# Reshaping a minibinder against ribosomal protein uS7

We begin with a helical minibinder of 94 residues, resting mainly by its second and third helices on small ribosomal subunit protein uS7 from Blochmanniella pennsylvanica. Every structure here comes from a model, and every effect on binding is predicted from those structures rather than measured.

The target: MPRRRIVTKRNILPDPRFGSDLLAKFINILMLNGKKSTAESIVYSALDSLFRRSNKNCLEAFEIALNNVRPVVEVKSRRVGGSTYQVPVEVRLVRRNTLAMRWIIEAARKRNDKSMELRLASELLDAIEGKGHAVKKREEIHRIAESNKAFAHYRW

The starting design: HHDDDDDDRRRIAAVVTKGFLPYLILVARYRREGDDDLVTAGYDLVDRVMDFAEEHAERDREANRLIDRVYEAEDGNLDAVADALRELARYFNQ

Predicted starting complex, target first:
């Protein structure tokens, strides 16, 4: 294996409970202070709560929630002729999951539930139903992109 | 016009290298401290740096590949993000 480029294989271990690369990424984004086992406990407890409340397979429920939050388009600032425009651009595929997970975690942390497990479960459940703060964030980003569609020809 | 392109590439490399590394350290510290507002501000700053790089990459296949590697490294491993950013900056500074 090349010495410089060993990074990709050692850091893409699936989660220990479900064997999911997607869930492993979610755990890593949630993780604070290198405390991976704490983040795993929070996510697995949230998924257990989500299963009981939705009666769906945990991975299936998680994927549905992500699908409802993943953005397809966003706006980016571009300077053309000395002016700055908000230009709608397609979100790169590799970025869509990160944004969706980031928004779910941020939304959950601002909820009033007693524990992070409950906050996360409630946000995921709302996302499955096409509502909640993370879904609203996606809808807002898409609405802004639509309102700026006249500038799509400045896209790079 | 060609000189302007080279100057822009060097400026991109400088922004990525000098502007982004302090923010990686800042984001890592604030993720450790659990301050969501500071983590969000850090991600917004990173996203702005990457928007600048994307604008100047346009159809450059290698630049876009390196940009994707930065986004792929956003799995909580800040060393991997820093390594990917250094490669991107090195490419623009060639």
């Amino acid at each position: 294996m090349p010495r410089r480029r060993i990074v990709t294989k050692r850091n893409i271990l699936p989660d220990p409970r479900f064997g999911s690369d997607l869930l492993a990424k979610f755990i890593n984004i949630l993780m604070l202070n290198g405390k991976k086992s704490t983040a795993e406990s929070i996510v697995y407890s949230a998924l257990d709560s989500l299963f009981r409340r939705s009666n769906k397979n945990c991975l299936e429920a998680f994927e549905i929630a992500l699908n409802n939050v993943r953005p397809v388009v966003e706006v980016k600032s571009r300077r053309v002729g000395g002016s700055t425009y908000q230009v709608p651009v397609e979100v790169r595929l590799v970025r869509r999951n990160t944004l969706a997970m980031r928004w779910i975690i941020e939304a959950a942390r601002k909820r009033n539930d007693k524990s992070m497990e409950l906050r996360l479960a409630s946000e995921l459940l709302d996302a499955i139903e096409g509502k909640g703060h993370a879904v609203k964030k996606r809808e807002e980003i898409h609405r802004i992109a639509e309102s700026n569609k006249a500038f799509a020809h400045y896209r790079w | 016009h060609h000189d302007d392109d080279d100057d822009d590439r060097r400026r991109i490399a400088a922004v990525v290298t000098k502007g982004f590394l302090p923010y990686l350290i800042l984001v890592a510290r604030y993720r450790r401290e659990g301050d969501d507002d500071l983590v969000t501000a850090g991600y917004d700053l990173v996203d702005r740096v990457m928007d600048f790089a994307e604008e100047h990459a346009e159809r450059d296949r290698e630049a876009n590949r390196l940009i994707d590697r930065v986004y792929e490294a956003e799995d909580g491993n800040l060393d991997a993000v820093a390594d990917a950013l250094r490669e991107l900056a090195r490419y623009f500074n060639q």

The binder presents an acidic face to a basic surface. On its second helix, Asp36 pairs with target Arg109, Asp47 with target Arg95 and Arg102, and Asp51 with target Lys76. On its third, Ile67 and Tyr71 lie against target Arg92. Each round makes its swaps in the best design so far, the incumbent.

## Round 1: Gly34→Glu and Glu87→Asp

For binding to the target, these swaps are predicted to be inconsequential. Loop position 34 goes from grazing target Leu32 to grazing Asn33. On the fourth helix, the shorter Asp87 loses the salt bridge to target Arg5. The pose shifts, and binder Glu58 parts from target Arg78, suggesting that neither bridge is essential. We keep the starting design.

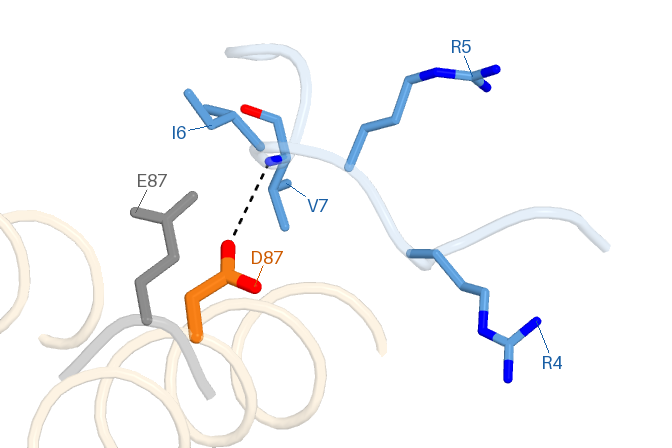
Glu87→Asp beside target Arg4, Arg5, Ile6 and Val7, with the old side chain gray, the new one orange and target residues blue. These views use one predicted model apiece and draw its polar contacts as dashes; a bond that most other predictions lack is treated as absent in the text.

## Round 2: Arg31→Asn and Tyr43→Lys

The predicted effect of this pair on binding is neutral. Position 31, on the first helix, only skims the target with either residue. Tyr43 leans on target Arg102, whereas lysine puts a like charge beside it. The binder shifts, losing some polar contacts while its Glu74 gains a bridge to target Arg95, which may compensate. Neither swap stays.

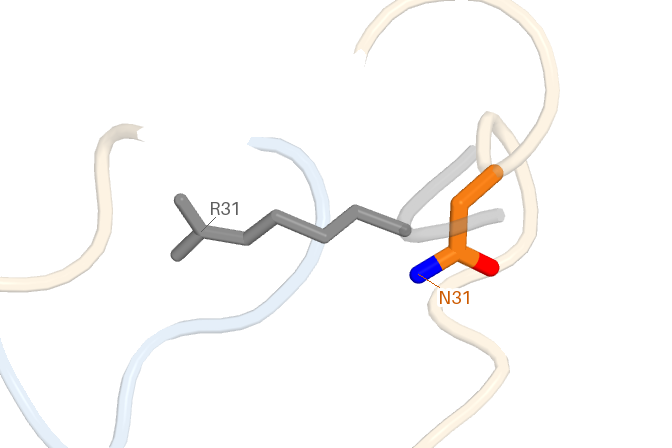
Arg31→Asn, with the old binder laid onto the new pose and no target residue near enough to draw.

## Round 3: Glu58→Ile and Arg69→Gln

The computed result for these swaps is unaltered binding. Loop residue 58 trades its bridge to target Arg78 for packing against Trp156, while binder Glu54 and Glu55 lose their hold on that tryptophan. Gln69, on the third helix, removes a positive charge near target Arg5. Gains and losses may cancel, and the incumbent stands.

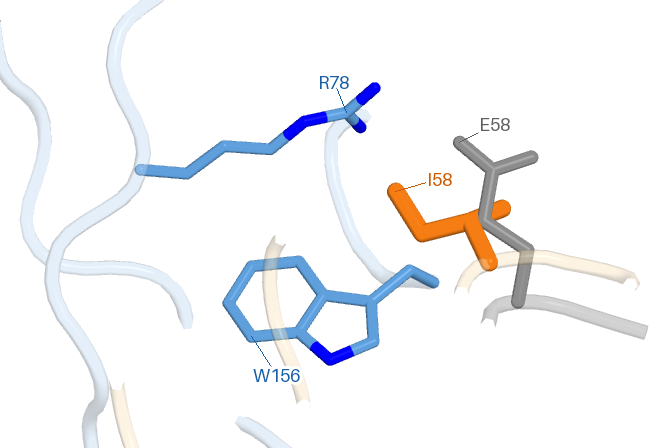
Glu58→Ile with target Arg78 and Trp156.

## Round 4: Asn77→Gln

This swap comes out neutral for predicted binding. The loop asparagine only brushes target Asn11, and glutamine finds no lasting partner, so little seems to be at stake. We keep asparagine.

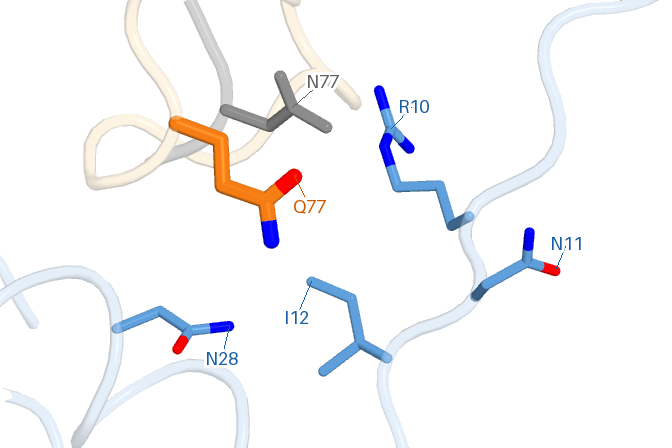
Asn77→Gln near target Arg10, Asn11, Ile12 and Asn28.

## Round 5: Arg31→Ser and Asn64→Gln

With these swaps in place, predicted binding is about the same as the incumbent's. Ser31 remains at the fringe, near target Leu32 and Asn33. On the third helix, the longer amide of Gln64 preserves the hydrogen bond to target Arg92. Contacts with target Trp156 slip again, at no apparent cost. Neither swap is adopted.

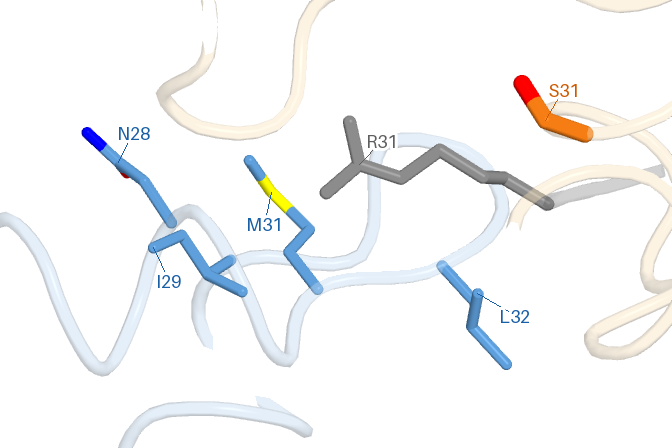
Arg31→Ser near target Asn28, Ile29, Met31 and Leu32.

## Round 6: Arg69→Glu, Tyr71→Glu and Gly76→Asn

Relative to the incumbent, these third-helix swaps greatly weaken the predicted association, and we drop them. No reliable pose emerges, so we have only the old contacts to reason from. Tyr71 lies against target Arg92 and Arg95, and glutamate, despite its complementary charge, lacks that broad aromatic surface. This is a plausible cause, but the three swaps cannot be separated.

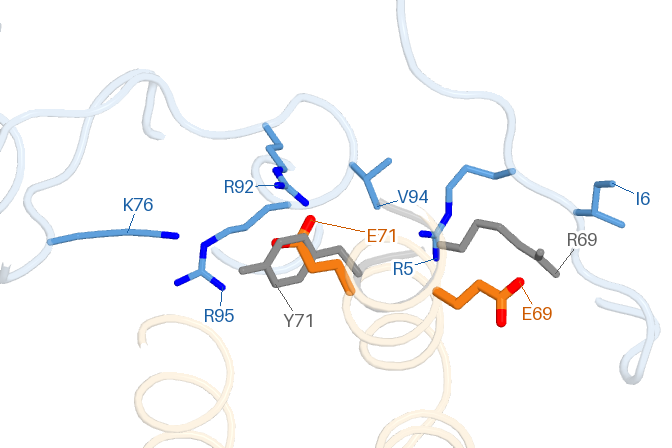
Tyr71→Glu and Arg69→Glu, with target residues including Arg5, Arg92, Val94 and Arg95.

## Round 7: Arg31→Thr and Glu54→Arg

For binding to the target, this pair is predicted to be very harmful, and the model cannot place the binder with confidence. Glu54, on the second helix, bridges target Lys76 and Arg92, so arginine would bring a positive charge between two others. Since position 31 has tolerated other changes, repulsion at 54 is the likelier explanation. The incumbent remains.

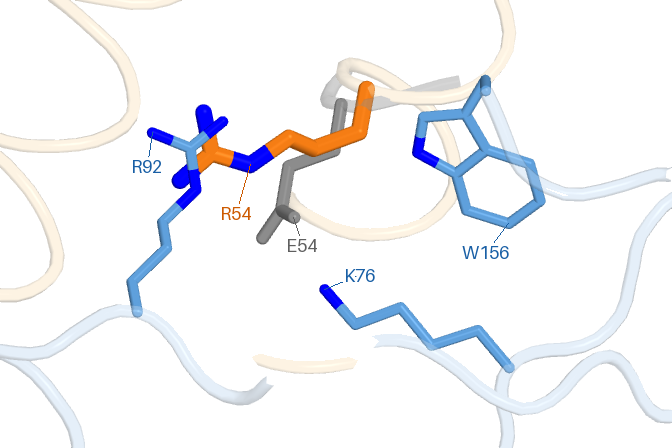
Glu54→Arg laid onto the earlier design's pose, with target Lys76, Arg92 and Trp156.

## Round 8: Glu54→Trp

The effect of this swap on modelled binding is neutral. The salt bridges at 54 disappear, but in a shifted pose the indole rests against target Lys76, Val89, Arg92 and Trp156. Apparently broad packing can stand in for charge pairing here. We continue with glutamate.

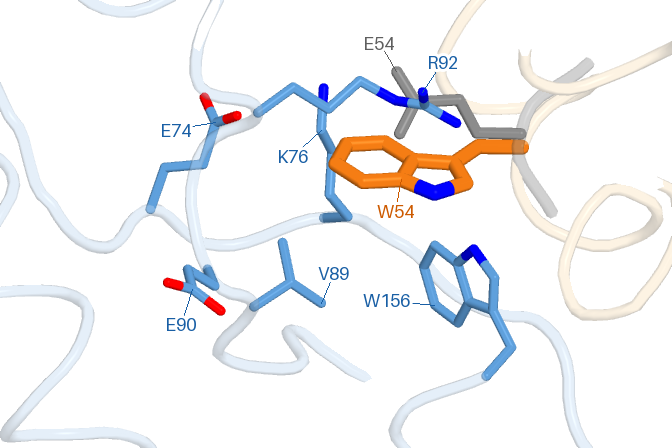
Glu54→Trp among target residues including Lys76, Val89, Arg92 and Trp156.

## Round 9: Asp36→Pro

For this swap, the computation gives tighter binding. Proline stays against target Arg109 but gives up the salt bridge, and binder Asp75 loses a backbone hydrogen bond to target Asn28. These contacts do not explain the gain. Proline often suits the start of a helix, so it may steady the second one. Pro36 enters the incumbent.

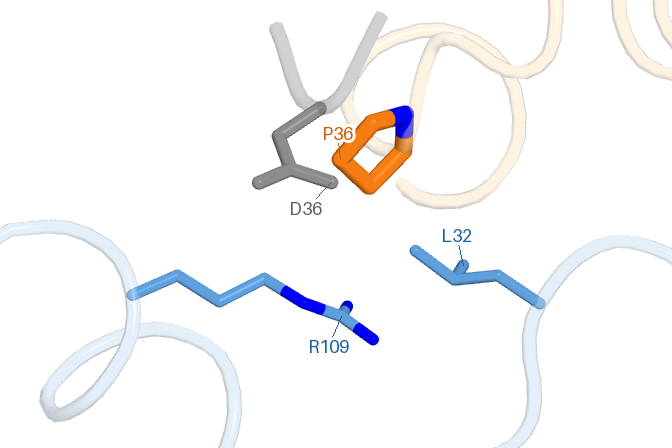
Asp36→Pro with target Leu32 and Arg109, the old binder laid onto the new pose.

## Round 10: Arg11→Gln and Gly76→Ile

This pair comes out favorable for predicted binding. Position 11, on the first helix, has no persistent contact either way. Gly76 hardly reaches target Asn28 and Ile29, whereas isoleucine nestles against target Arg10 and Ile12. Next door, binder Asp75 leaves Ile12 and pairs with target Lys25, while binder Glu55 gains a bridge to target Arg78. The added nonpolar surface probably helps, though it is not tested alone. Both swaps carry forward.

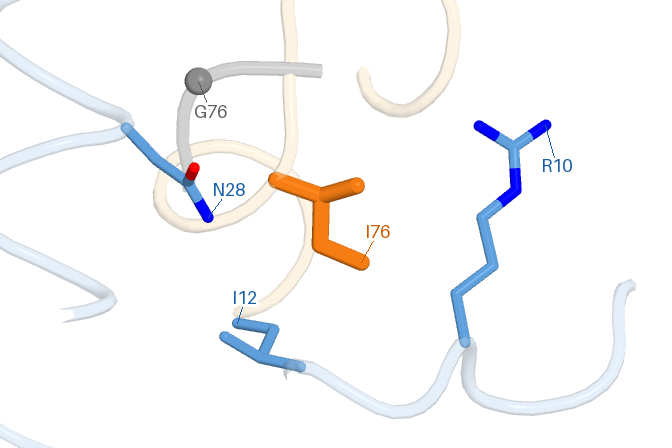
Gly76→Ile with target Arg10, Ile12 and Asn28.

## Round 11: Pro36→Asp and Leu78→Pro

With these swaps in place, binding is expected to roughly match the incumbent's. Asp36 recovers its bridge to target Arg109. At the start of the fourth helix, Pro78 meets target Leu32, where leucine had no steady partner. That and other new contacts might offset the loss of Pro36. The incumbent keeps Pro36 and Leu78.

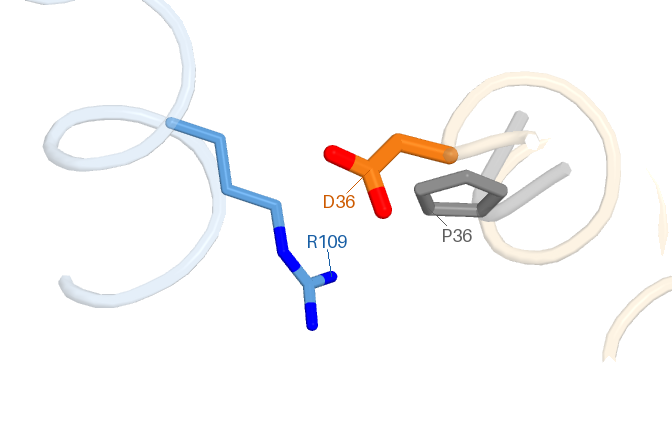
Pro36→Asp beside target Arg109.

## Round 12: Val39→Glu and Asp51→Glu

Relative to the incumbent, these second-helix swaps sharply weaken the modelled association. Val39 makes no regular contact, but Glu39 brings a charge toward the target's nonpolar Ile29, Met31 and Leu32 without pairing with nearby Arg109. Glu51 still touches target Lys76 but exchanges the salt bridge for a hydrogen bond to the backbone of target Ser77. Either a misplaced charge or an overlong acid could be responsible. We discard both.

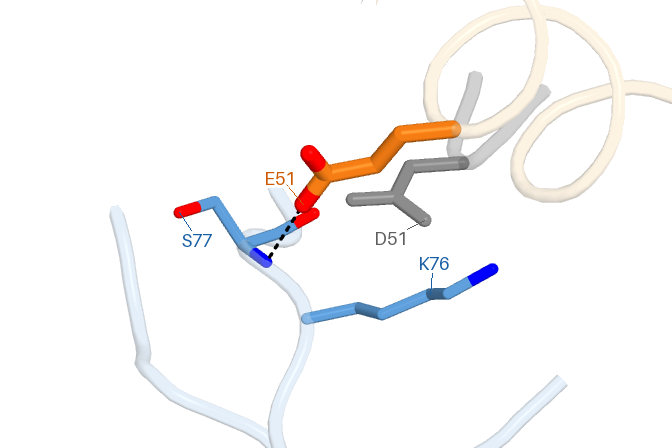
Asp51→Glu with target Lys76 and Ser77.

## Round 13: Asp47→Tyr and Asp68→Tyr

For binding to the target, these swaps are predicted to be severely harmful, leaving no trustworthy pose. In the incumbent, Asp47 bridges target Arg95 and Arg102, and Asp68, on the third helix, bridges target Arg92. Tyrosines remove both charges and add bulk at the heart of the interface, either of which might disrupt it. Neither is kept.

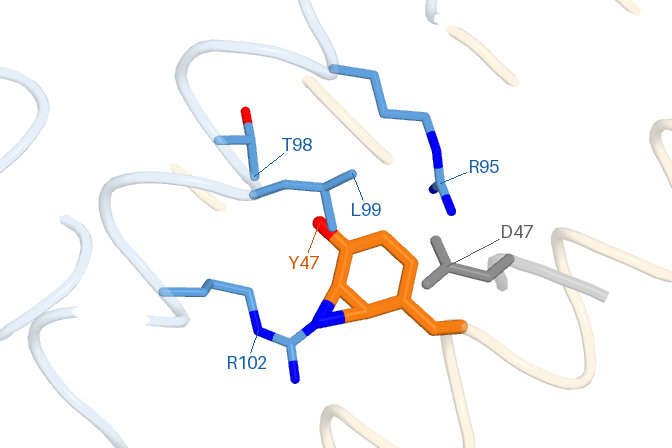
Asp47→Tyr with target Arg95, Thr98, Leu99 and Arg102.

## Round 14: Tyr43→Trp and Leu78→Phe

The predicted effect of this pair on binding is detrimental. Trp43 keeps the contact with target Arg102 and also reaches Ile29 and Glu106, while Phe78 finds no stable partner. Elsewhere, binder Tyr30 comes off target Leu32, Glu55 loses its bridge to target Arg78, and Asn64 its backbone hydrogen bond to target Arg92. The larger rings may disturb the wider fit, and the incumbent holds.

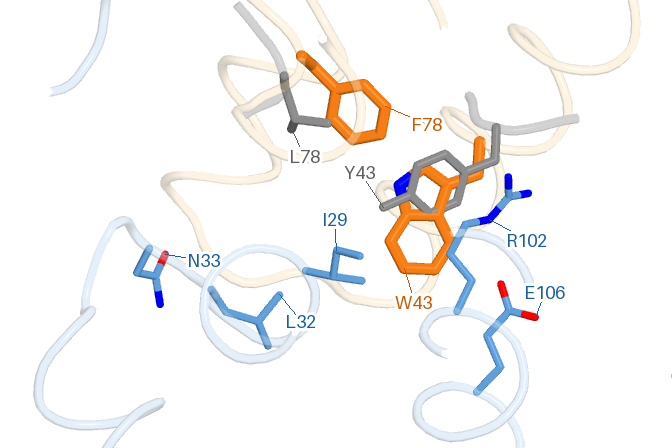
Tyr43→Trp and Leu78→Phe with target Ile29, Leu32, Asn33, Arg102 and Glu106.

## Round 15: Asp68→Asn, Arg69→His and Asp75→Ala

The computed result for this trio is tighter binding. Asn68 holds target Arg92 by a hydrogen bond in place of a salt bridge, and stays against target Val94. Where Arg69 merely grazes target Lys9, histidine lies along it and hydrogen-bonds to the backbone of target Thr8. Ala75 gives up the bridge to target Lys25 and a hydrogen bond to target Thr98, but retains the Lys25 packing and a backbone bond to target Asn28. His69 may supply the gain, though no swap is isolated. All three carry forward.

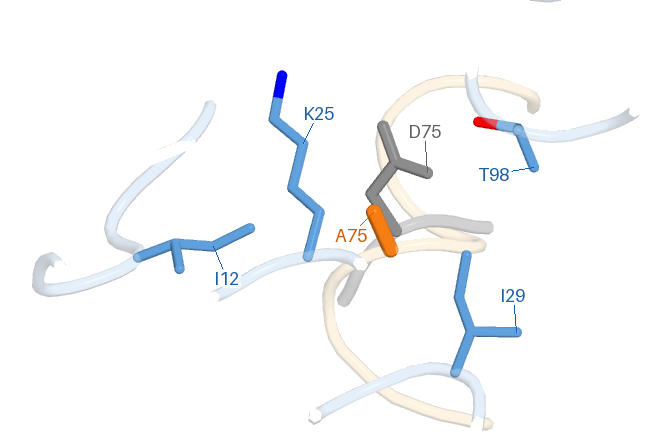
Asp75→Ala with target Ile12, Lys25, Ile29 and Thr98.

## The resulting design

Our best design combines Arg11→Gln, Asp36→Pro, Asp68→Asn, Arg69→His, Asp75→Ala and Gly76→Ile. It is predicted to bind far better than the start, through a confidently modelled interface.

Its sequence: HHDDDDDDRRQIAAVVTKGFLPYLILVARYRREGDPDLVTAGYDLVDRVMDFAEEHAERDREANRLINHVYEAEAINLDAVADALRELARYFNQ

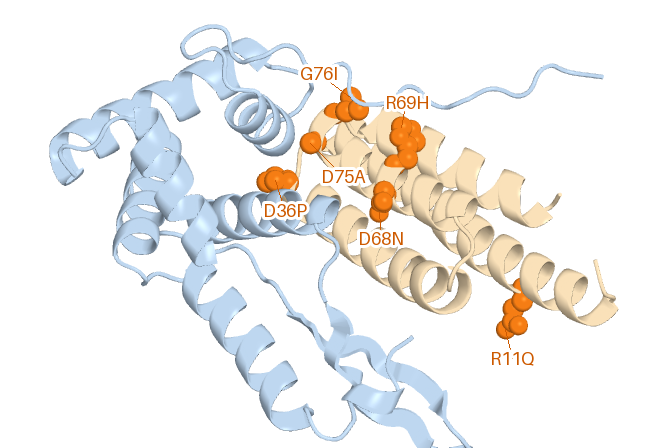
The whole final complex, with the target pale blue, the binder pale orange and side chains that differ from the start as orange spheres.

## What this target wants

The predictions favor an acidic second helix, with binder Asp47, Asp51, Glu54 and Glu55 facing the target's arginines and Lys76, although tryptophan also serves at 54. Binder Tyr43, Ile67 and Tyr71 pack against arginines, the amides at 64 and 68 hydrogen-bond to target Arg92, and Glu74 pairs with target Arg102.

Around that core, the predictions favor proline at binder position 36 and, as parts of combined swaps, a nonpolar isoleucine at 76, histidine at 69 and a small alanine at 75. They caution against a positive charge at 54, acids at 39 or 71, a longer acid at 51, tyrosines at 47 and 68, and larger rings at 43 and 78, though each warning comes from swaps made together. Even on so basic a surface, the favored design gives up some salt bridges while keeping its acidic core and adding close packing at the edge.